An isoleucine near the end of a helix stands out on this target, an HPt domain-containing protein from Vibrio: in the starting complex, phenylalanines of the 66-residue minibinder gather around it. All structures and binding effects described here are computed, and none has been measured.

Target sequence: MIDLTHFWNAADHDPVLAQQLAEMYIDTVQQTAAQVDDALNNDDRHMICELVHRLKGSTAILGFSQQQSTLDELYQYSKSATMIELTSMPHDIQTLLSPILDRLRREFTE

Starting binder: SKISDEVDPLLEALAGFGSRDDLEEFFSNLLEHLRSRGASEETVERAERIFDRFEEAYEEYRERNQ

Backbone model:
């Protein structure tokens, strides 16, 4: 089960703010995966690297340190892997972060 | 110590940001999201106070890692 202790700290223990942060993060993950897929179709490594780096930052500030560490590995991988090898990146991002999204949906949007 | 425990998690979170501009962008997006959803001025002000706390922690992080 995903621990929300640090997420609540980031939200200042405010339920209204926590719900808004959760909604924003869910949207951010979905948008980022789609944007990485688009960047792959355009052979745009710089955009892939930037998108993953920003997602790592957002994940870290909301307190999901294990996933942030894995996103850092994906970020380093995005800098040197071939575009063919990066084809799975949108799926890998969603697979890594889906437990967080499921936990946030159950806590704040259901 | 409880103070050390609270500061350390914020500093670890901030290590994921490469710059003050990254932190500012995150909170700018949060404020934009809140306003687009019709959040009350009180909620926006709470988010601004949270940003101030993170900004202060970020400056401490920068001082420790210079």
């Amino acid at each position: 089960m995903i621990d929300l202790t640090h997420f609540w700290n980031a939200a200042d223990h405010d339920p209204v703010l926590a719900q808004q942060l959760a909604e924003m993060y869910i949207d951010t993950v979905q948008q980022t995966a789609a944007q990485v897929d688009d960047a792959l179709n355009n052979d745009d490594r710089h955009m892939i690297c930037e998108l993953v780096h920003r997602l790592k930052g957002s994940t870290a500030i909301l307190g999901f340190s294990q996933q942030q560490s894995t996103l850092d590995e994906l970020y380093q991988y995005s800098k040197s892997a071939t575009m063919i090898e990066l084809t799975s990146m949108p799926h890998d991002i969603q697979t890594l972060l889906s437990p967080i999204l499921d936990r946030l949906r159950r806590e704040f949007t259901e | 110590s409880k103070i050390s425990d609270e500061v350390d998690p914020l500093l670890e979170a901030l290590a994921g940001f490469g710059s003050r501009d990254d932190l500012e962008e995150f909170f700018s997006n949060l404020l934009e999201h809140l306003r687009s959803r019709g959040a009350s001025e009180e909620t926006v002000e709470r988010a601004e106070r949270i940003f101030d706390r993170f900004e202060e922690a970020y400056e401490e992080y920068r001082e420790r890692n210079q």

That isoleucine is the target's Ile61. Beside it, the binder's third helix lies across target residues Gln20, Leu21 and Met24, while its fourth helix brings arginines to the target's Asp12 and Asp14. Each step changes the binder and is compared with the template, the best design up to that point.

## Step 1: Leu30→Gln

Leu30→Gln, in the third helix, is predicted to diminish binding, and the template stays. The leucine rests against the target's Leu21 and Met24, whereas the variant cannot be placed with confidence. A polar amide is probably a poor partner for this greasy surface.

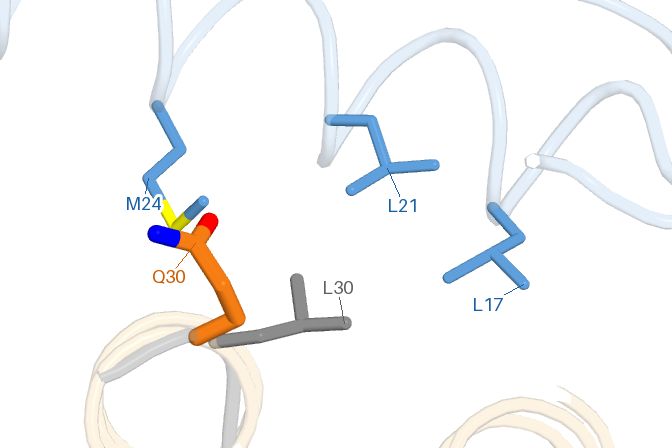
Leu30→Gln, overlaid on the template's pose near target Leu17, Leu21 and Met24, with the old side chain gray, the new one orange and target residues blue. The close-ups each come from a single predicted structure, whose polar contacts are dashed; the text follows the consensus of the predictions, so the two can differ.

## Step 2: Leu34→His

With Leu34→His, predicted affinity falls sharply, so the change is dropped. Leu34, a turn further along the helix, lies against the target's Gln20. The histidine variant has no reliable pose, but a rigid, polar ring may fit badly where the leucine sits.

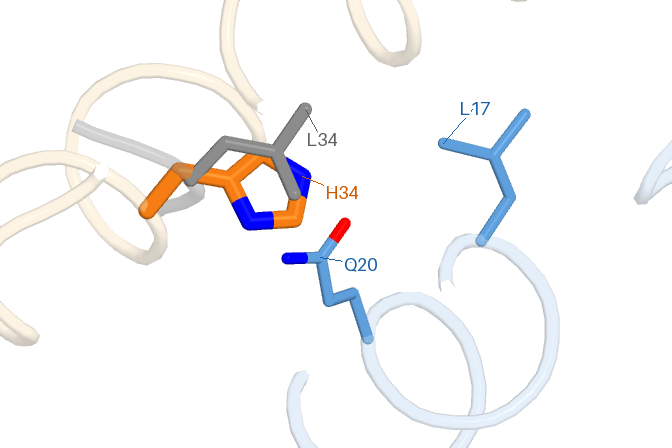
Leu34→His beside target Leu17 and Gln20.

## Step 3: Phe26→Arg and Arg53→Lys

Together, Phe26→Arg and Arg53→Lys greatly decrease predicted affinity, and neither is kept. Phe26, in the third helix, nestles among target Met24, Ser58, Ile61 and Leu62; Arg53, in the fourth, forms a salt bridge with target Asp12. The variant's placement is uncertain. Burying a charge at position 26 looks costly, though the two effects cannot be separated.

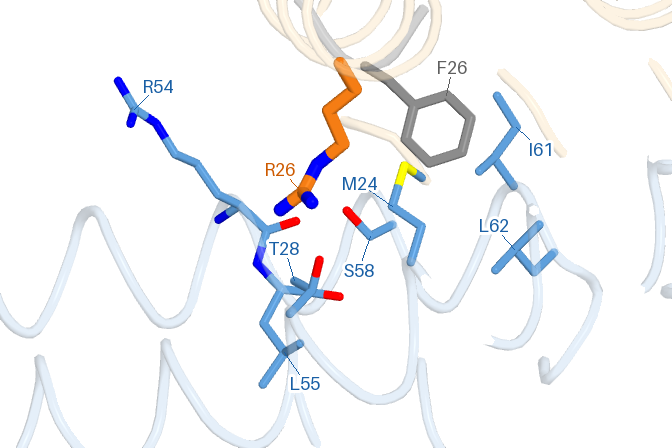
Phe26→Arg, overlaid on the template's pose, with target Met24, Ser58, Ile61 and Leu62.

## Step 4: Pro9→Ala and Arg53→Tyr

Predicted affinity decreases with Pro9→Ala and Arg53→Tyr, and the pair is set aside. Pro9, in the second helix, touches the target's His6, and tyrosine lacks the charge that pairs Arg53 with the target's Asp12. No dependable pose emerges, and either change could be responsible.

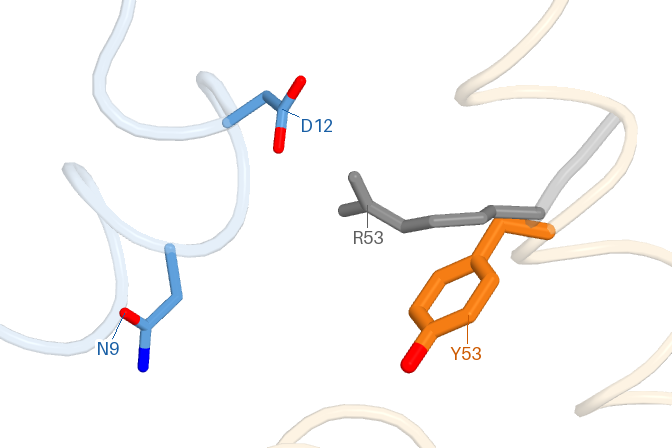
Arg53→Tyr near target Asn9 and Asp12.

## Step 5: Thr43→Val

Thr43→Val leaves predicted affinity about the same and is not adopted. The threonine, in the fourth helix, only grazes the target's Val16, while valine packs against both Val16 and Leu17. Replacing the hydroxyl with a methyl suits these nonpolar neighbours but brings no evident gain.

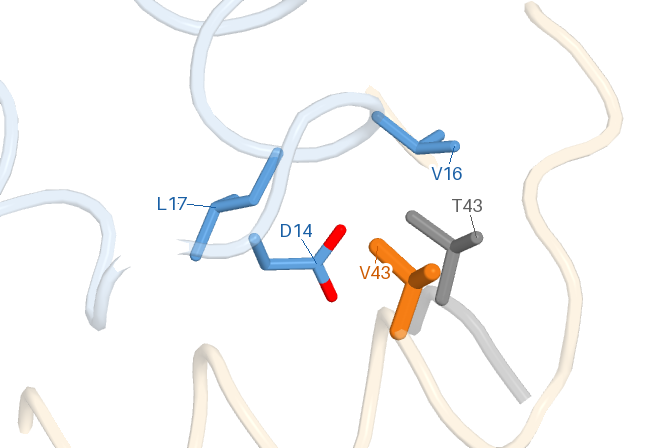
Thr43→Val with target Asp14, Val16 and Leu17.

## Step 6: Val7→Ala and Leu11→Ala

Val7→Ala and Leu11→Ala make no appreciable difference to predicted binding, so the template stands. Position 7 is in a loop and position 11 in the second helix. Neither holds a lasting contact with the target before or after, which probably explains the tolerance.

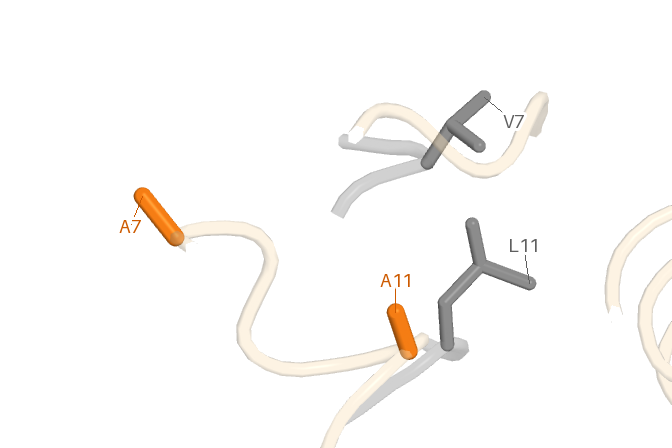
Val7→Ala and Leu11→Ala, with the old binder overlaid on the new pose and no target residue close enough to draw.

## Step 7: Gly18→Ile

Gly18→Ile is predicted to boost binding greatly, and the variant becomes the template. The glycine, in the loop before the third helix, merely brushes the target's His53; isoleucine supplies a hydrophobic side chain that meets the target's Ile61.

The pose also shifts. Binder Phe17 leaves target Gly57 and Ile61, binder Leu14 settles on Ala60 and Ile61, and binder Leu10 reaches His6. The gain may come from this rearrangement as well as from the new side chain's own packing.

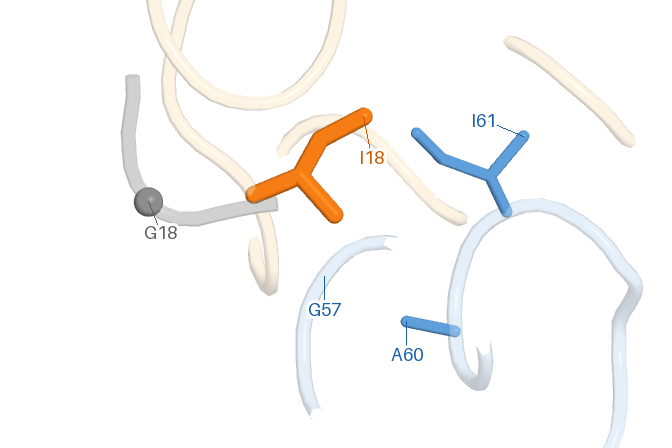
Gly18→Ile with target Gly57, Ala60 and Ile61, the old binder overlaid on the new pose.

## Step 8: Phe26→Asn

Predicted affinity falls steeply with Phe26→Asn, which is discarded. In the current template the ring contacts target Leu21, Met24, Ser58, Ile61 and Leu62, while the variant has no trustworthy pose. A small polar side chain presumably cannot fill this largely hydrophobic pocket.

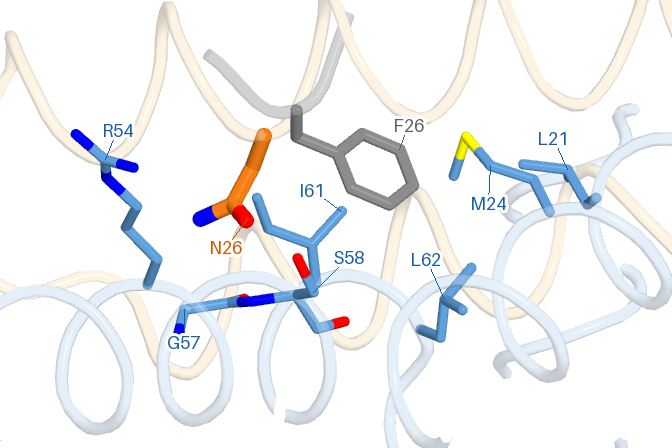
Phe26→Asn, overlaid on the template's pose, among target Leu21, Met24, Ser58, Ile61 and Leu62.

## Step 9: Leu23→Ser

Leu23→Ser brings a large decrease in predicted affinity and is not kept. The leucine, early in the third helix, presses on the target's Ile61, which serine scarcely reaches. Binder Leu14 also loses target Ala60 and Ile61, although binder Ile18 picks up Ala60. Leu23 seems to support the whole hydrophobic cluster here.

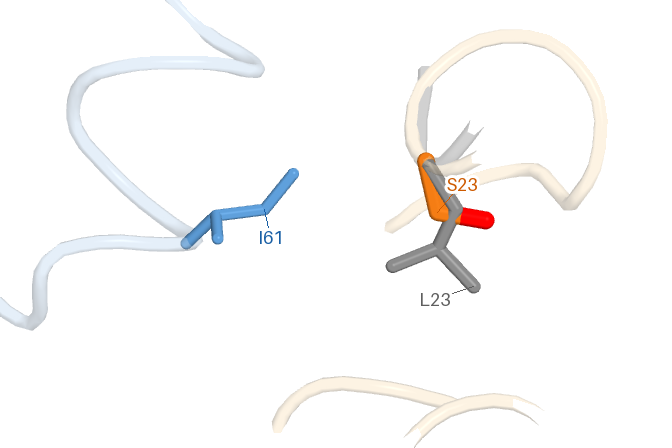
Leu23→Ser next to target Ile61.

## Step 10: Phe26→Leu

Phe26→Leu is predicted to diminish binding severely, so phenylalanine stays. Leucine retains the target's Ser58 and Ile61 but loses Leu21, Met24 and Leu62. Hydrophobic character alone thus appears insufficient: the pocket seems to need the ring's size and shape to engage both sides.

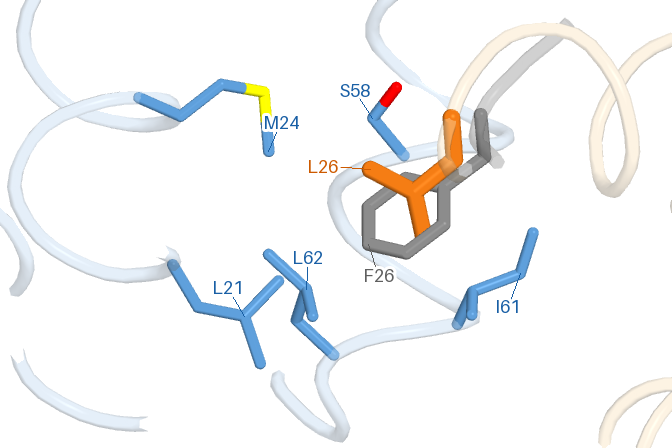
Phe26→Leu among target Leu21, Met24, Ser58, Ile61 and Leu62.

## Step 11: Leu14→Val and Asp21→Arg

Predicted affinity rises with Leu14→Val and Asp21→Arg, and both enter the template. In the second helix, the shorter valine keeps the target's Ala60 but gives up Ile61. In the third, Asp21 has no stable partner, whereas arginine forms a salt bridge with the target's Glu50. Binder Asn29 also gains packing with target Met24 and a hydrogen bond to Thr28. The charge reversal is a plausible contributor, but neither change is tested alone.

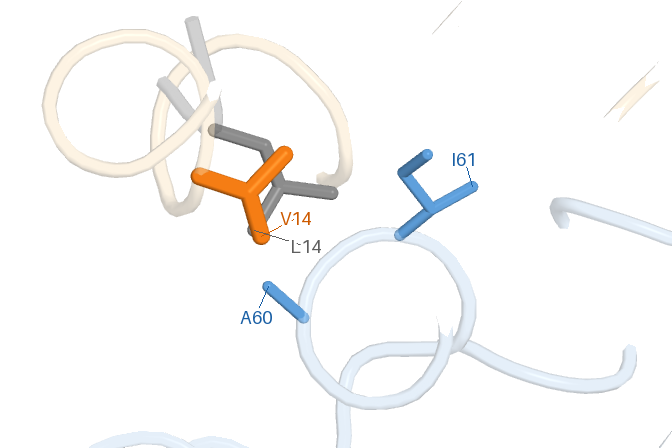
Leu14→Val beside target Ala60 and Ile61.

## Step 12: Phe17→Glu

Phe17→Glu has little effect on predicted affinity and is not carried forward. Since the pose shift, this second-helix residue lies against the target's Gln68. Glutamate keeps that contact and adds a backbone hydrogen bond with target Lys56, while other contacts come and go. In these polar surroundings the ring seems dispensable.

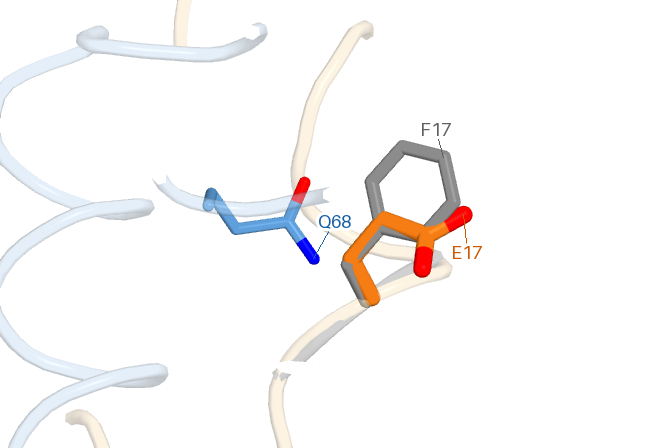
Phe17→Glu near target Gln68.

## Step 13: Val7→Ala

On its own, Val7→Ala leaves predicted binding essentially unchanged, and the template is retained. Neither side chain engages the target consistently from this loop. Binder Phe54 gains contact with target Ile61, without apparent benefit.

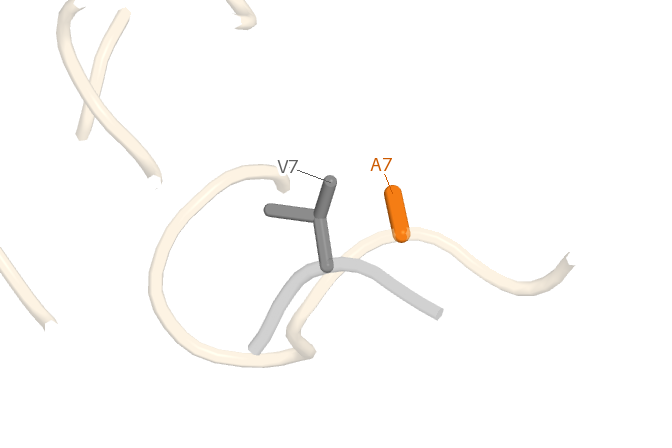
Val7→Ala, with no target residue near enough to draw.

## Step 14: Leu10→Ile

Predicted affinity holds level with Leu10→Ile, which is not adopted. This second-helix position keeps the target's His6 and trades Ala10 for Asn9. Elsewhere, binder Phe54 gains target Ile61 and binder Phe17 loses Gln68. The two isomers seem to serve about equally well.

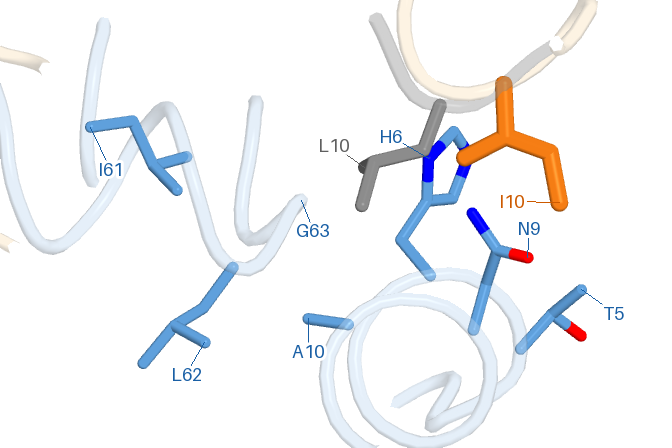
Leu10→Ile with target His6, Asn9 and Ala10.

## Step 15: Leu30→Phe

Leu30→Phe is predicted to bind about as well as the template, which stays. The ring keeps target Leu21 and Met24 and extends to Leu17 and Gln20. However, binder Asn29 loses target Met24 and Thr28, and binder Arg46 loses Leu17, perhaps offsetting the gain. Taken with the glutamine result, this suggests that hydrophobicity matters more here than exact size.

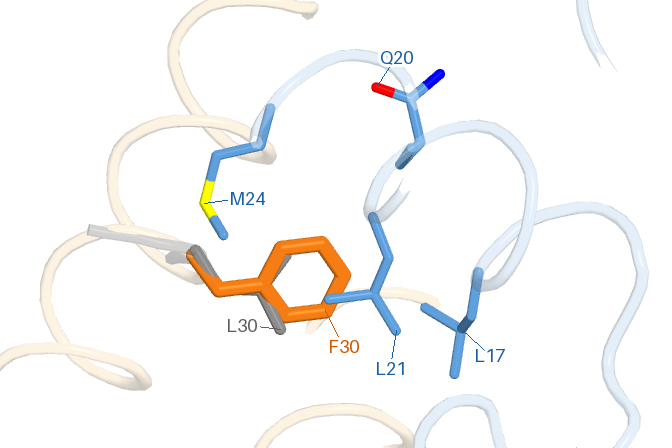
Leu30→Phe against target Leu17, Gln20, Leu21 and Met24.

## Step 16: Ile18→Tyr

Ile18→Tyr increases predicted affinity, giving a new template. Both residues pack against the target's Ile61, though the flat ring may cover it better. Binder Asp8 and Leu10 now reach target Asn9, the former through a hydrogen bond, and binder Phe54 meets Ile61. Meanwhile binder Val14 leaves target Ala60, and binder Arg46 loses Leu17 and a salt bridge with Asp12. These mixed contacts point to no single cause.

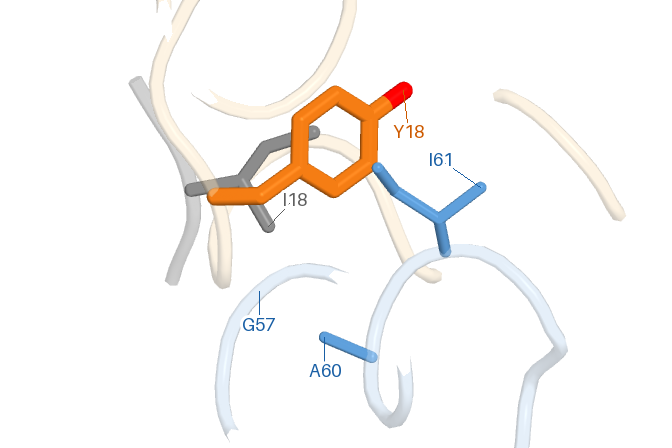
Ile18→Tyr with target Gly57, Ala60 and Ile61.

## Step 17: Tyr18→Trp

With Tyr18→Trp, predicted affinity falls a long way, and tyrosine is retained. Tryptophan leaves the target's Ile61 to pack against and hydrogen-bond with His53. The pose shifts: binder Phe17 returns to target Gly57 and Ile61, Asp8 loses target Asn9, and Leu10 loses both His6 and Asn9. This partly resembles the starting arrangement, suggesting that the indole is too bulky for tyrosine's place.

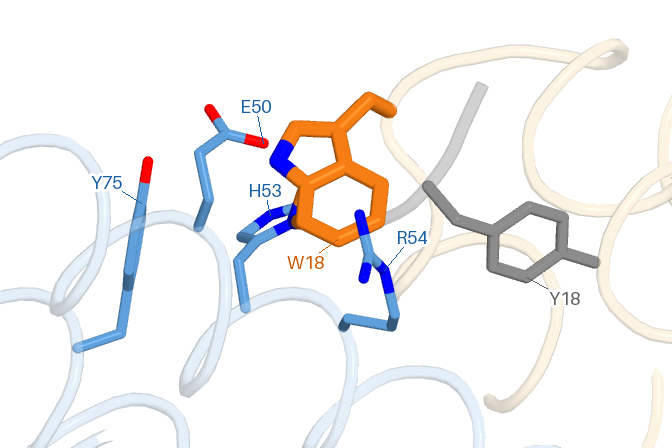
Tyr18→Trp near target Glu50, His53 and Arg54, the old binder overlaid on the new pose.

## Step 18: Asn29→Gln

Asn29→Gln barely moves predicted affinity and is left out. In the current template this third-helix asparagine only skims target Met24 and Arg54. The longer glutamine packs against Met24 and hydrogen-bonds to target Thr28. Binder Tyr18 also gains target Ala60, while binder Arg46 loses its packing with Asp14, and the exchange yields no clear advantage.

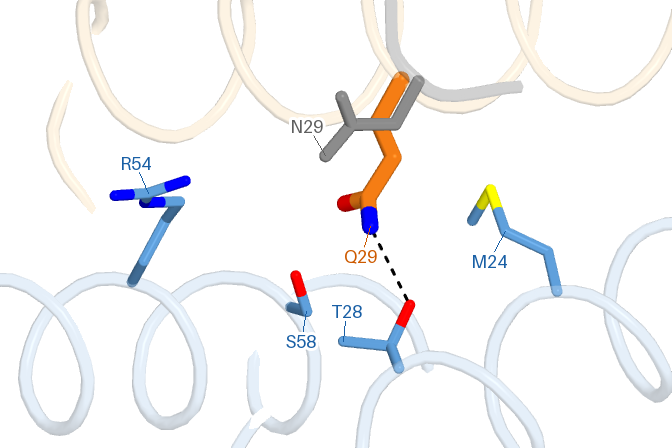
Asn29→Gln with target Met24, Thr28 and Arg54.

## Step 19: Val7→Ala

Made on the Tyr18 template, Val7→Ala again leaves predicted affinity much as it is, and valine stays. The loop position still has no persistent target contact. The salt bridge from binder Glu25 to target Arg54 disappears without evident cost.

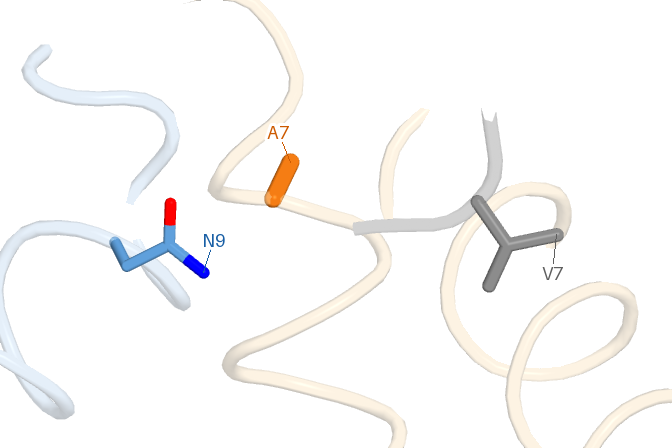
Val7→Ala near target Asn9, the old binder overlaid on the new pose.

## The resulting design

The best design is the template from step 16, carrying Leu14→Val, Gly18→Tyr and Asp21→Arg. Its predicted affinity is far higher than that of the starting binder, and its interface is modelled with confidence.

Final binder: SKISDEVDPLLEAVAGFYSRRDLEEFFSNLLEHLRSRGASEETVERAERIFDRFEEAYEEYRERNQ

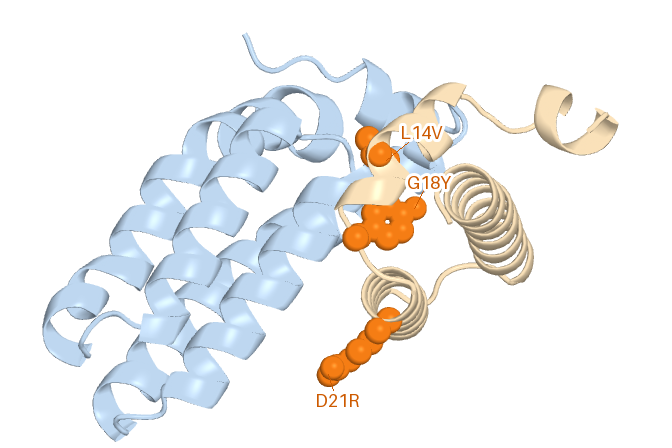
The final complex, with the target pale blue, the binder pale orange and side chains that differ from the start as orange spheres.

## What the target wants

The predictions favor hydrophobic cover for the target's Ile61 and the neighbouring Leu21 and Met24 surface. On the binder, that means phenylalanine at 26, leucine at 23, and leucine or phenylalanine at 30, with leucine kept at 34 against target Gln20. Position 18 does best with tyrosine and next best with isoleucine, both of which reach Ile61.

Around this core, the favored model matches charges: binder Arg21 with target Glu50, Glu25 with Arg54, Arg37 with Glu23, Arg46 with Asp14, and Arg53 with Asp12. Binder His33 also hydrogen-bonds to target Gln20. None of these pairings is tested in isolation, so their individual worth is uncertain.

The predictions disfavor polar replacements at binder positions 23, 26, 30 and 34, a smaller hydrophobic residue at 26, and glycine or tryptophan at 18. Positions 7, 10, 11, 17, 29 and 43 tolerate the changes tried, but extra contacts at the edge of the site do not by themselves raise predicted affinity.